# Nanobody recognition of a DUF5659 domain

This site asks a binder to satisfy charged side chains, backbone polar groups and nonpolar surfaces at once, across a loop, a set of strands and a helical face. Polar groups that lose contact with water need new partners, while nonpolar ones need a close fit. The target is a DUF5659 domain-containing protein from the Microgenomates group, and the binder is a 124-residue nanobody. Every structure and binding effect described here is computed rather than measured.

Target sequence: MLQQNNTPLFTTKDLYISALCYAKGMKLERIEREGRVCWFVFVDKKRGEQLQQDFITKTVEVNAKDYSDALRTLKDLLFAHG

Starting nanobody: QVQLVETGGGLVQPGGSLRLSCTASGFTFGFFEMNWVRQAPGKGLEWLSLIGLEGVTTSYADSVKGRFTISRDNAKNTLYLQMNSLQPDDTAVYFCARSRHLGLHRGLSNLDHWGQGTQVTVSS

Folding the sequences together gives this model.
Amino acid sequence: MLQQNNTPLFTTKDLYISALCYAKGMKLERIEREGRVCWFVFVDKKRGEQLQQDFITKTVEVNAKDYSDALRTLKDLLFAHG
Amino acid sequence: QVQLVETGGGLVQPGGSLRLSCTASGFTFGFFEMNWVRQAPGKGLEWLSLIGLEGVTTSYADSVKGRFTISRDNAKNTLYLQMNSLQPDDTAVYFCARSRHLGLHRGLSNLDHWGQGTQVTVSS
């Protein structure tokens, strides 16, 4: 059973929204696995919700290399090895 | 080389408290979920607790829930275990351990590196 302190967290299963959050400097707190679905959980719920809205409405800008690097990093973290 | 070094063990009376530290080196500490494990004399390994990447999310074994608190300071590459209300049954060598895969997997099967351990003895 997971416990958390009072820090508000932003949760999404969308890899591309997660990459935006990561590229914008948000901190990944955990990955939560439910069958084949992976949930990315970031610190700062309000910021994550705003970035998600801006992503959906196509009003957010991000450096292309930063975004590509974030995608690669998140995929690597999902399949991390020893 | 991945290294985990535990400190802070010692002798304490029943009802007492100790704080253990685990200093990590040789890997990016903030990319790994971290765990505490113990081994009592003559017993097998017992998984105790885990913590998420930024210290917000935790999980505990029932045997220590409410008495032990896991925390981390990523700027110092250090994991902590605050142990309160210690009892003789808590006597063990305590190990810091790194999770192989992200996902807050409880138990021993996801642990890929351990420290050498620190002895905690609870005795009147």

Numbering is sequential along each chain and follows no antibody scheme. Each design is compared with the current lead, initially the starting nanobody.

## CDR2 and CDR3 along the target's strands

The first design changes Glu54 to Gln in CDR2. The glutamate lies against target Lys27, Glu29 and Val43, with its backbone hydrogen-bonded to Glu29. Predicted binding is stronger, and this design becomes the current lead. Glutamine keeps those contacts and adds a hydrogen bond to the backbone of target Leu28. The amide probably helps by supplying a donor and removing a negative charge beside Glu29.

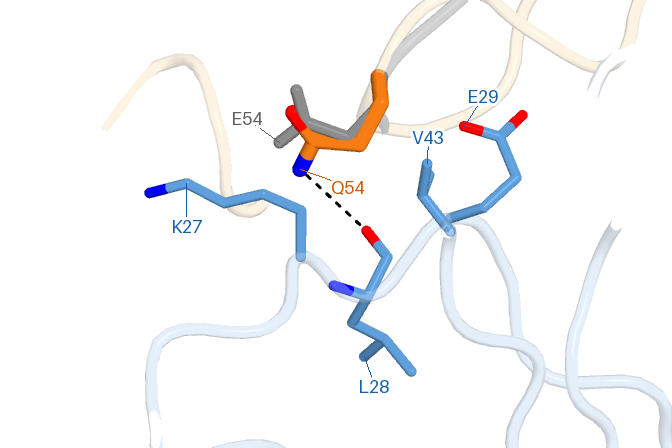
Glu54 to Gln, with the old side chain gray, the new one orange, and target Lys27, Leu28, Glu29 and Val43 blue. Each close-up shows one of several predicted models, with close polar atoms joined by dashes; a bond that most other predictions lack is treated as absent in the text.

His105 to Arg alters a CDR3 residue that only grazes target Arg33. The substitution is predicted to be neutral and is not kept. It brings a positive charge near Arg33, apparently at little cost in this peripheral position.

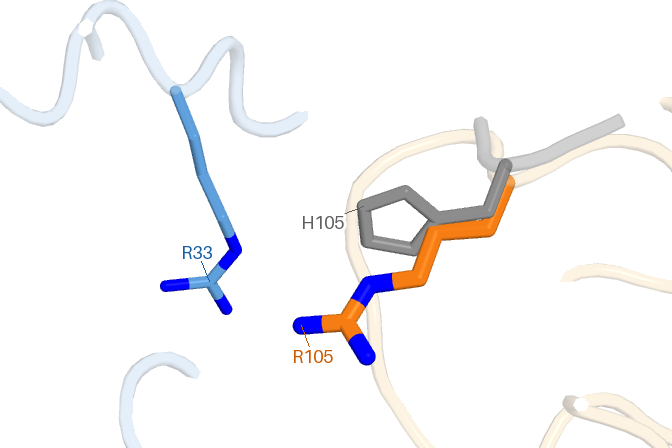
His105 to Arg beside target Arg33.

Leu53 to Val shortens a CDR2 residue that rests on target Leu28 and Glu29 and pairs its backbone with that of Glu29. Computed binding goes down sharply. No reliable bound arrangement emerges, so contacts cannot explain the loss.

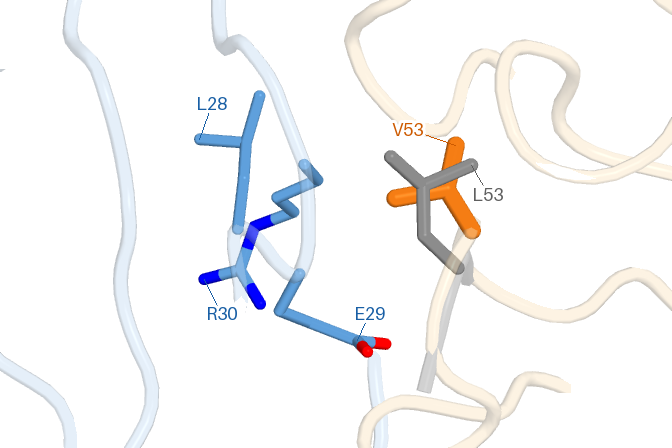
Leu53 to Val with target Leu28, Glu29 and Arg30.

In CDR3, Leu104 to Ile reshapes a side chain touching target Leu2 and Arg30. Predicted binding is essentially unchanged, and the current lead stands. Isoleucine has no persistent target contact, but binder Glu33 gains a salt bridge to target Arg30, and binder His105 gains hydrogen bonds to target Arg30 and Glu32. These may offset the lost packing.

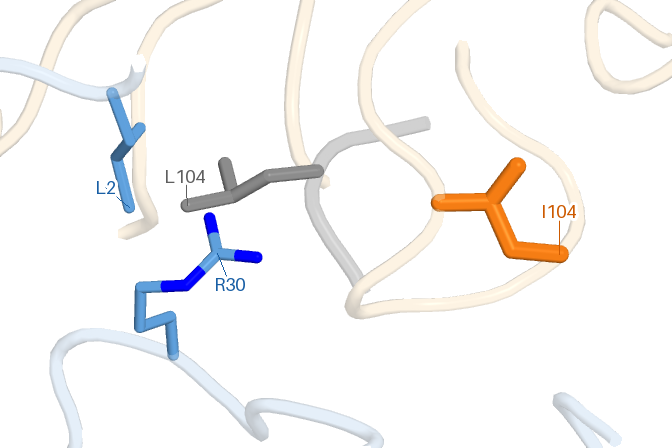
Leu104 to Ile near target Leu2 and Arg30.

Leu53 to Ile moves the branch point of the side chain lying on target Leu28 and Glu29. This design is far inferior by the score. Isoleucine still touches Leu28 but loses both packing and backbone pairing with Glu29, while binder Gln54 lets go of target Glu29 and Val43. Branching next to the backbone, shared with valine, may distort this stretch of CDR2.

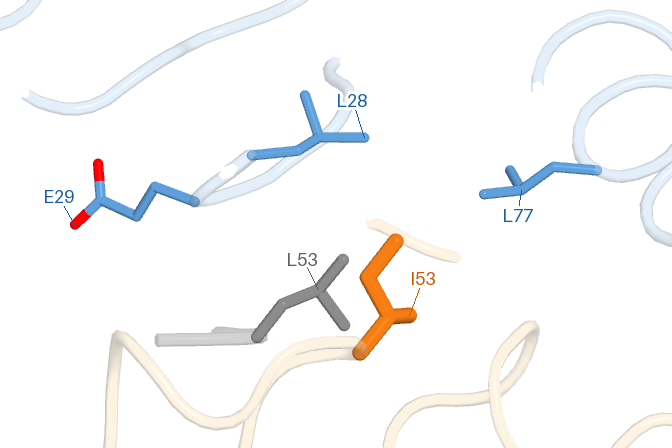
Leu53 to Ile with target Leu28, Glu29 and Leu77.

Leu53 to Phe puts an aromatic ring where leucine meets target Leu28 and Glu29. It is predicted to impair binding severely. Phenylalanine preserves leucine's contacts and reaches target Arg30. Elsewhere, the backbone of binder Phe31 gains a hydrogen bond to target His81, and that of binder Leu102 loses its bond to target Arg33. The ring may shift how the loops sit.

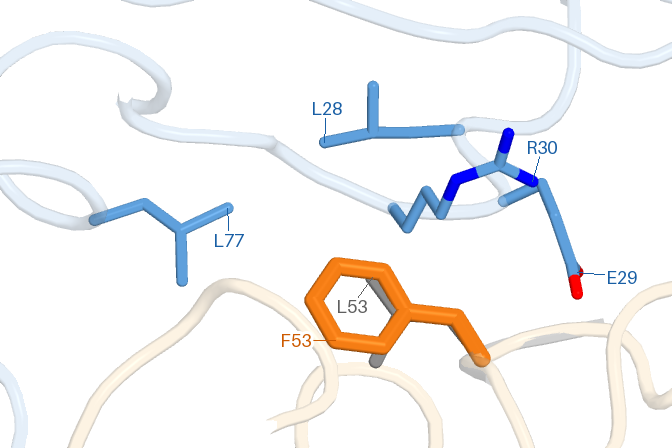
Leu53 to Phe among target Leu28, Glu29, Arg30 and Leu77.

## CDR2 at the strand edge and the target's N-terminus

Gln54 to Asp replaces the residue that contacts target Lys27, Glu29 and Val43 and bonds to the Leu28 backbone. Predicted binding is much weaker, and the complex cannot be modelled with confidence. Aspartate is shorter, lacks the amide donor and returns negative charge near Glu29, any of which could contribute.

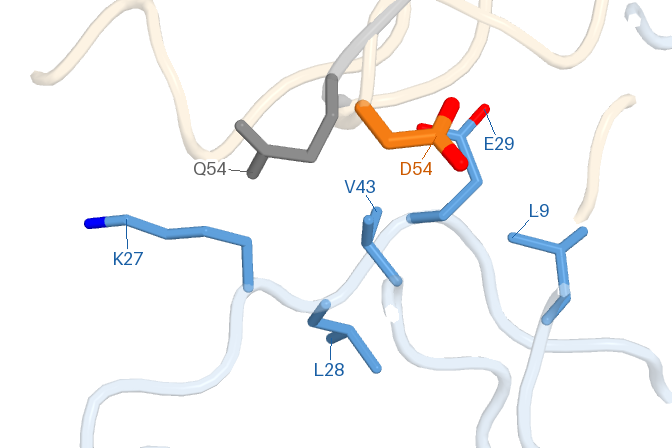
Gln54 to Asp, overlaid on the earlier design's pose, with target Leu9, Lys27, Leu28, Glu29 and Val43.

Gln54 to Gly removes that same side chain from target Lys27, Leu28, Glu29 and Val43. The substitution is predicted to be strongly deleterious. Glycine offers only backbone hydrogen bonds, to Lys27 and Glu29. Although some contacts appear elsewhere, binder Val56 loses its packing against target Leu9, as does binder Thr57 against target Arg30. Lost bulk and added flexibility probably loosen the loop.

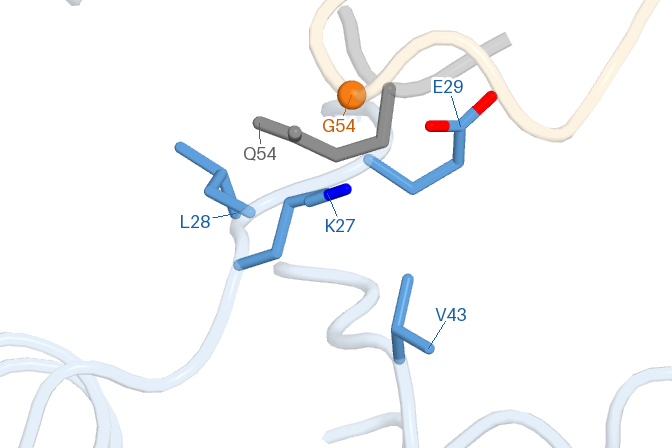
Gln54 to Gly beside target Lys27, Leu28, Glu29 and Val43.

Ser59 to Tyr enlarges a CDR2 residue that hydrogen-bonds to the backbone of target Met1 and touches Leu2. Computed binding goes down. Tyrosine makes no lasting target contact, perhaps because its hydroxyl sits too far out to stand in for serine's.

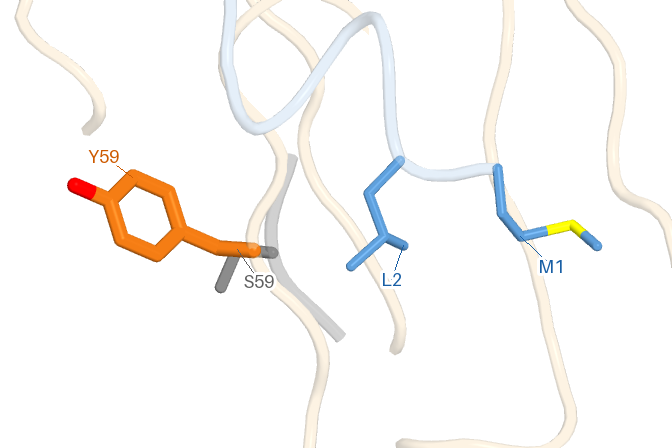
Ser59 to Tyr near target Met1 and Leu2.

Gln54 to Arg introduces a long, positive side chain where glutamine meets target Lys27, Leu28, Glu29 and Val43. By the score, the design is greatly inferior, and its placement is uncertain. Arginine's size or repulsion from Lys27 may outweigh any attraction to Glu29.

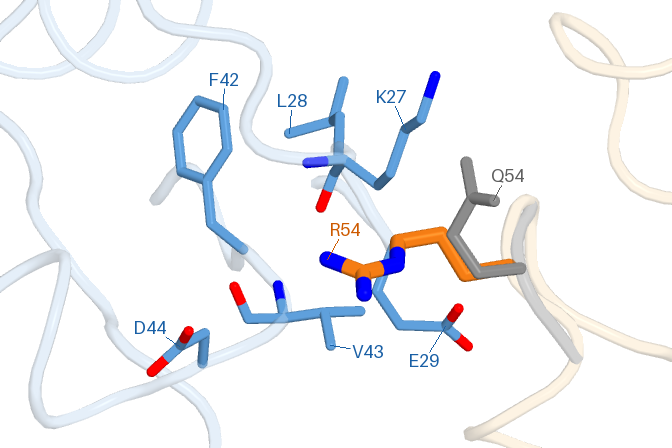
Gln54 to Arg, overlaid on the earlier design's pose, with target Lys27, Leu28, Glu29, Phe42, Val43 and Asp44.

## The helical face and the surroundings of target Glu29

Leu53 to Trp places a bulky indole at leucine's contact with target Leu28 and Glu29. Predicted binding is weaker, though the loss is smaller than with Val, Ile or Phe. Tryptophan keeps the backbone pairing and extends to target Arg30, Ile31 and Leu77. However, binder Gly55, Thr57 and Leu102 lose interactions with target Glu29, Arg30 and Arg33, respectively. The wider packing seems to repay only part of this disturbance.

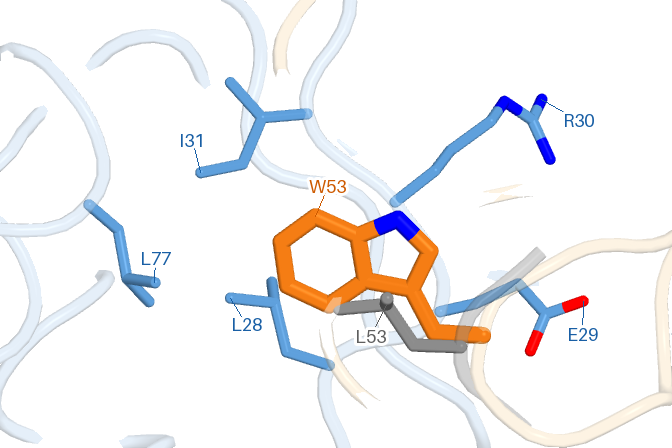
Leu53 to Trp with target Leu28, Glu29, Arg30, Ile31 and Leu77.

In CDR1, Phe31 to Ser removes a ring that leans on the helical target residues Thr73 and Leu77. This is predicted to impair binding. Serine does not stay in contact with the target, probably being too small and polar to cover this patch.

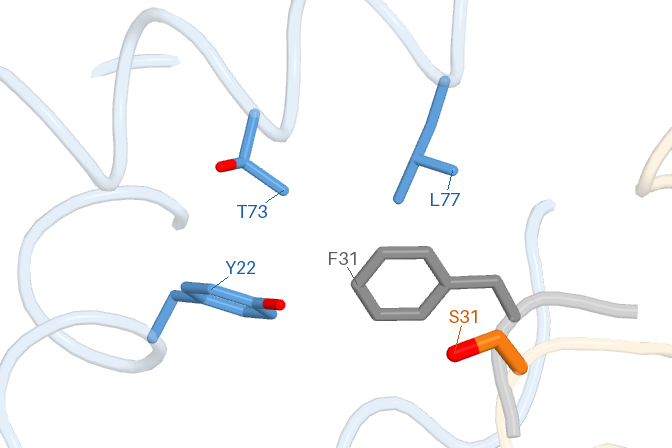
Phe31 to Ser facing target Tyr22, Thr73 and Leu77.

Thr57 to Gln lengthens a CDR2 residue that nestles against target Leu2, Glu29 and Arg30 and hydrogen-bonds to both charged residues. Computed binding goes down steeply. With no dependable model of the complex, the cause is uncertain, but glutamine may be unable to reproduce the geometry of threonine's hydroxyl.

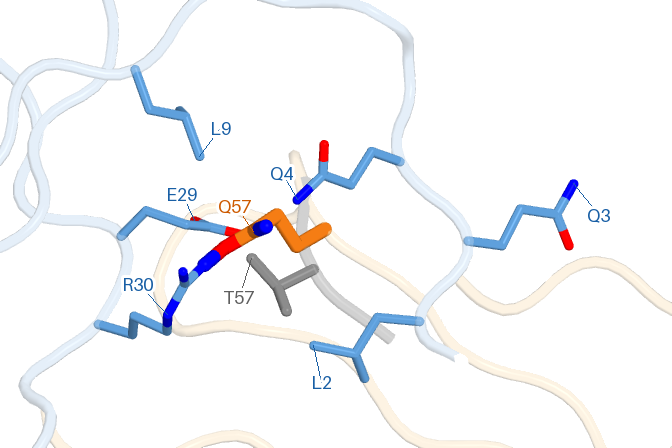
Thr57 to Gln among target Leu2, Gln3, Gln4, Leu9, Glu29 and Arg30.

Gly52 to Ser adds a side chain where CDR2 just brushes target Glu29. The substitution is predicted to be beneficial and joins Gln54 in the current lead. Serine hydrogen-bonds to Glu29, while the backbone of binder Gly55 gives up its own bond to that residue, and binder Val56 gains contact with target Gln4. The hydroxyl may be the better-placed partner for the carboxylate.

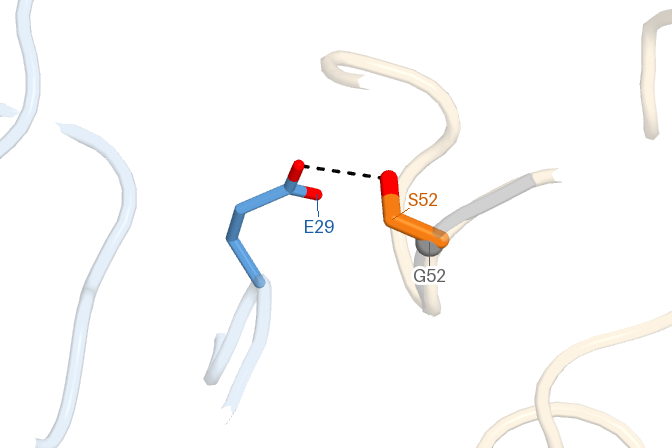
Gly52 to Ser beside target Glu29.

Leu102 to Asn makes a CDR3 residue polar where it lies on target Ile31 and Leu77. Predicted binding is far weaker. Asparagine leaves both for target His81, and the backbone of binder Val56 loses a hydrogen bond to target Glu29. An amide is probably a poor cover for these aliphatic side chains.

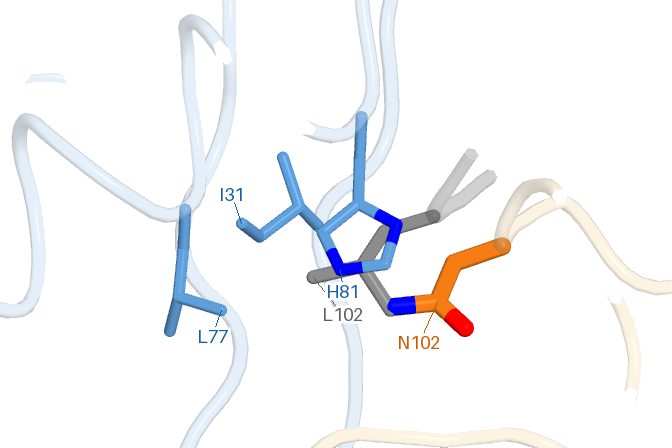
Leu102 to Asn with target Ile31, Leu77 and His81.

Leu102 to Phe presents a ring to the same target residues, Ile31 and Leu77. Computed binding goes up, making this design the current lead. Phenylalanine retains both contacts and adds target His81, while packing against target Arg30 passes from binder Leu104 to Leu53. The larger nonpolar surface likely covers the patch more fully.

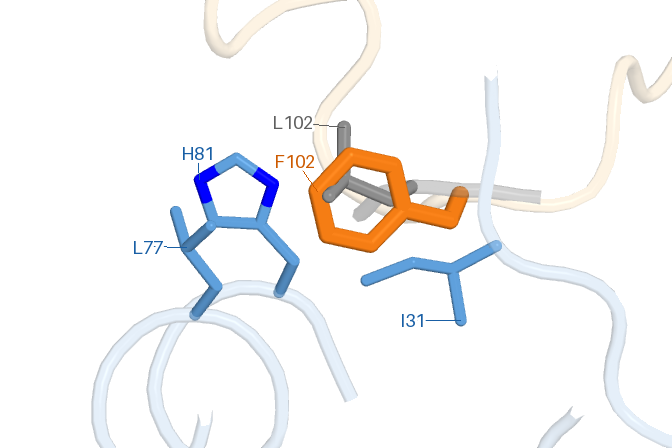
Leu102 to Phe with target Ile31, Leu77 and His81.

## The whole interface

The best design carries Gly52 to Ser, Glu54 to Gln and Leu102 to Phe. Its predicted binding is far stronger than that of the starting nanobody, and its interface is modelled with confidence.

Final sequence: QVQLVETGGGLVQPGGSLRLSCTASGFTFGFFEMNWVRQAPGKGLEWLSLISLQGVTTSYADSVKGRFTISRDNAKNTLYLQMNSLQPDDTAVYFCARSRHFGLHRGLSNLDHWGQGTQVTVSS

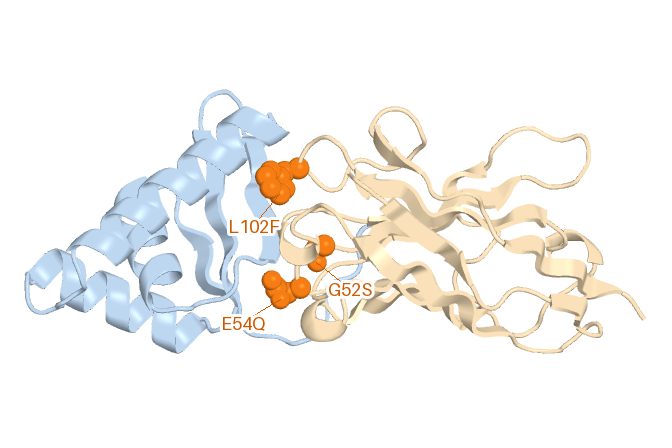
The final complex, with the target pale blue, the binder pale orange and the substituted side chains as orange spheres.

The predictions favor an interface built around CDR2, where binder Leu53, Val56 and Thr58 pair their backbones with target Glu29, Asn5 and Gln3, respectively. Around Glu29 they favor uncharged polar binder residues: small hydroxyl side chains at 52 and 57, and glutamine at 54. Leucine is the best fit tested at 53, and serine at 59 suits the target's N-terminus. Toward the helical face, phenylalanines at binder positions 31 and 102 provide the preferred cover for target Leu77 and its neighbors. Binder positions 104 and 105 tolerate the substitutions tried, without gain.

The predictions disfavor β-branched or aromatic residues at 53, charge or glycine at 54, the larger side chains tried at 57 and 59, and small polar residues at 31 or 102. Added bulk appears useful when it extends nonpolar packing and leaves the CDR2 hydrogen bonds and the seating of neighboring loops intact.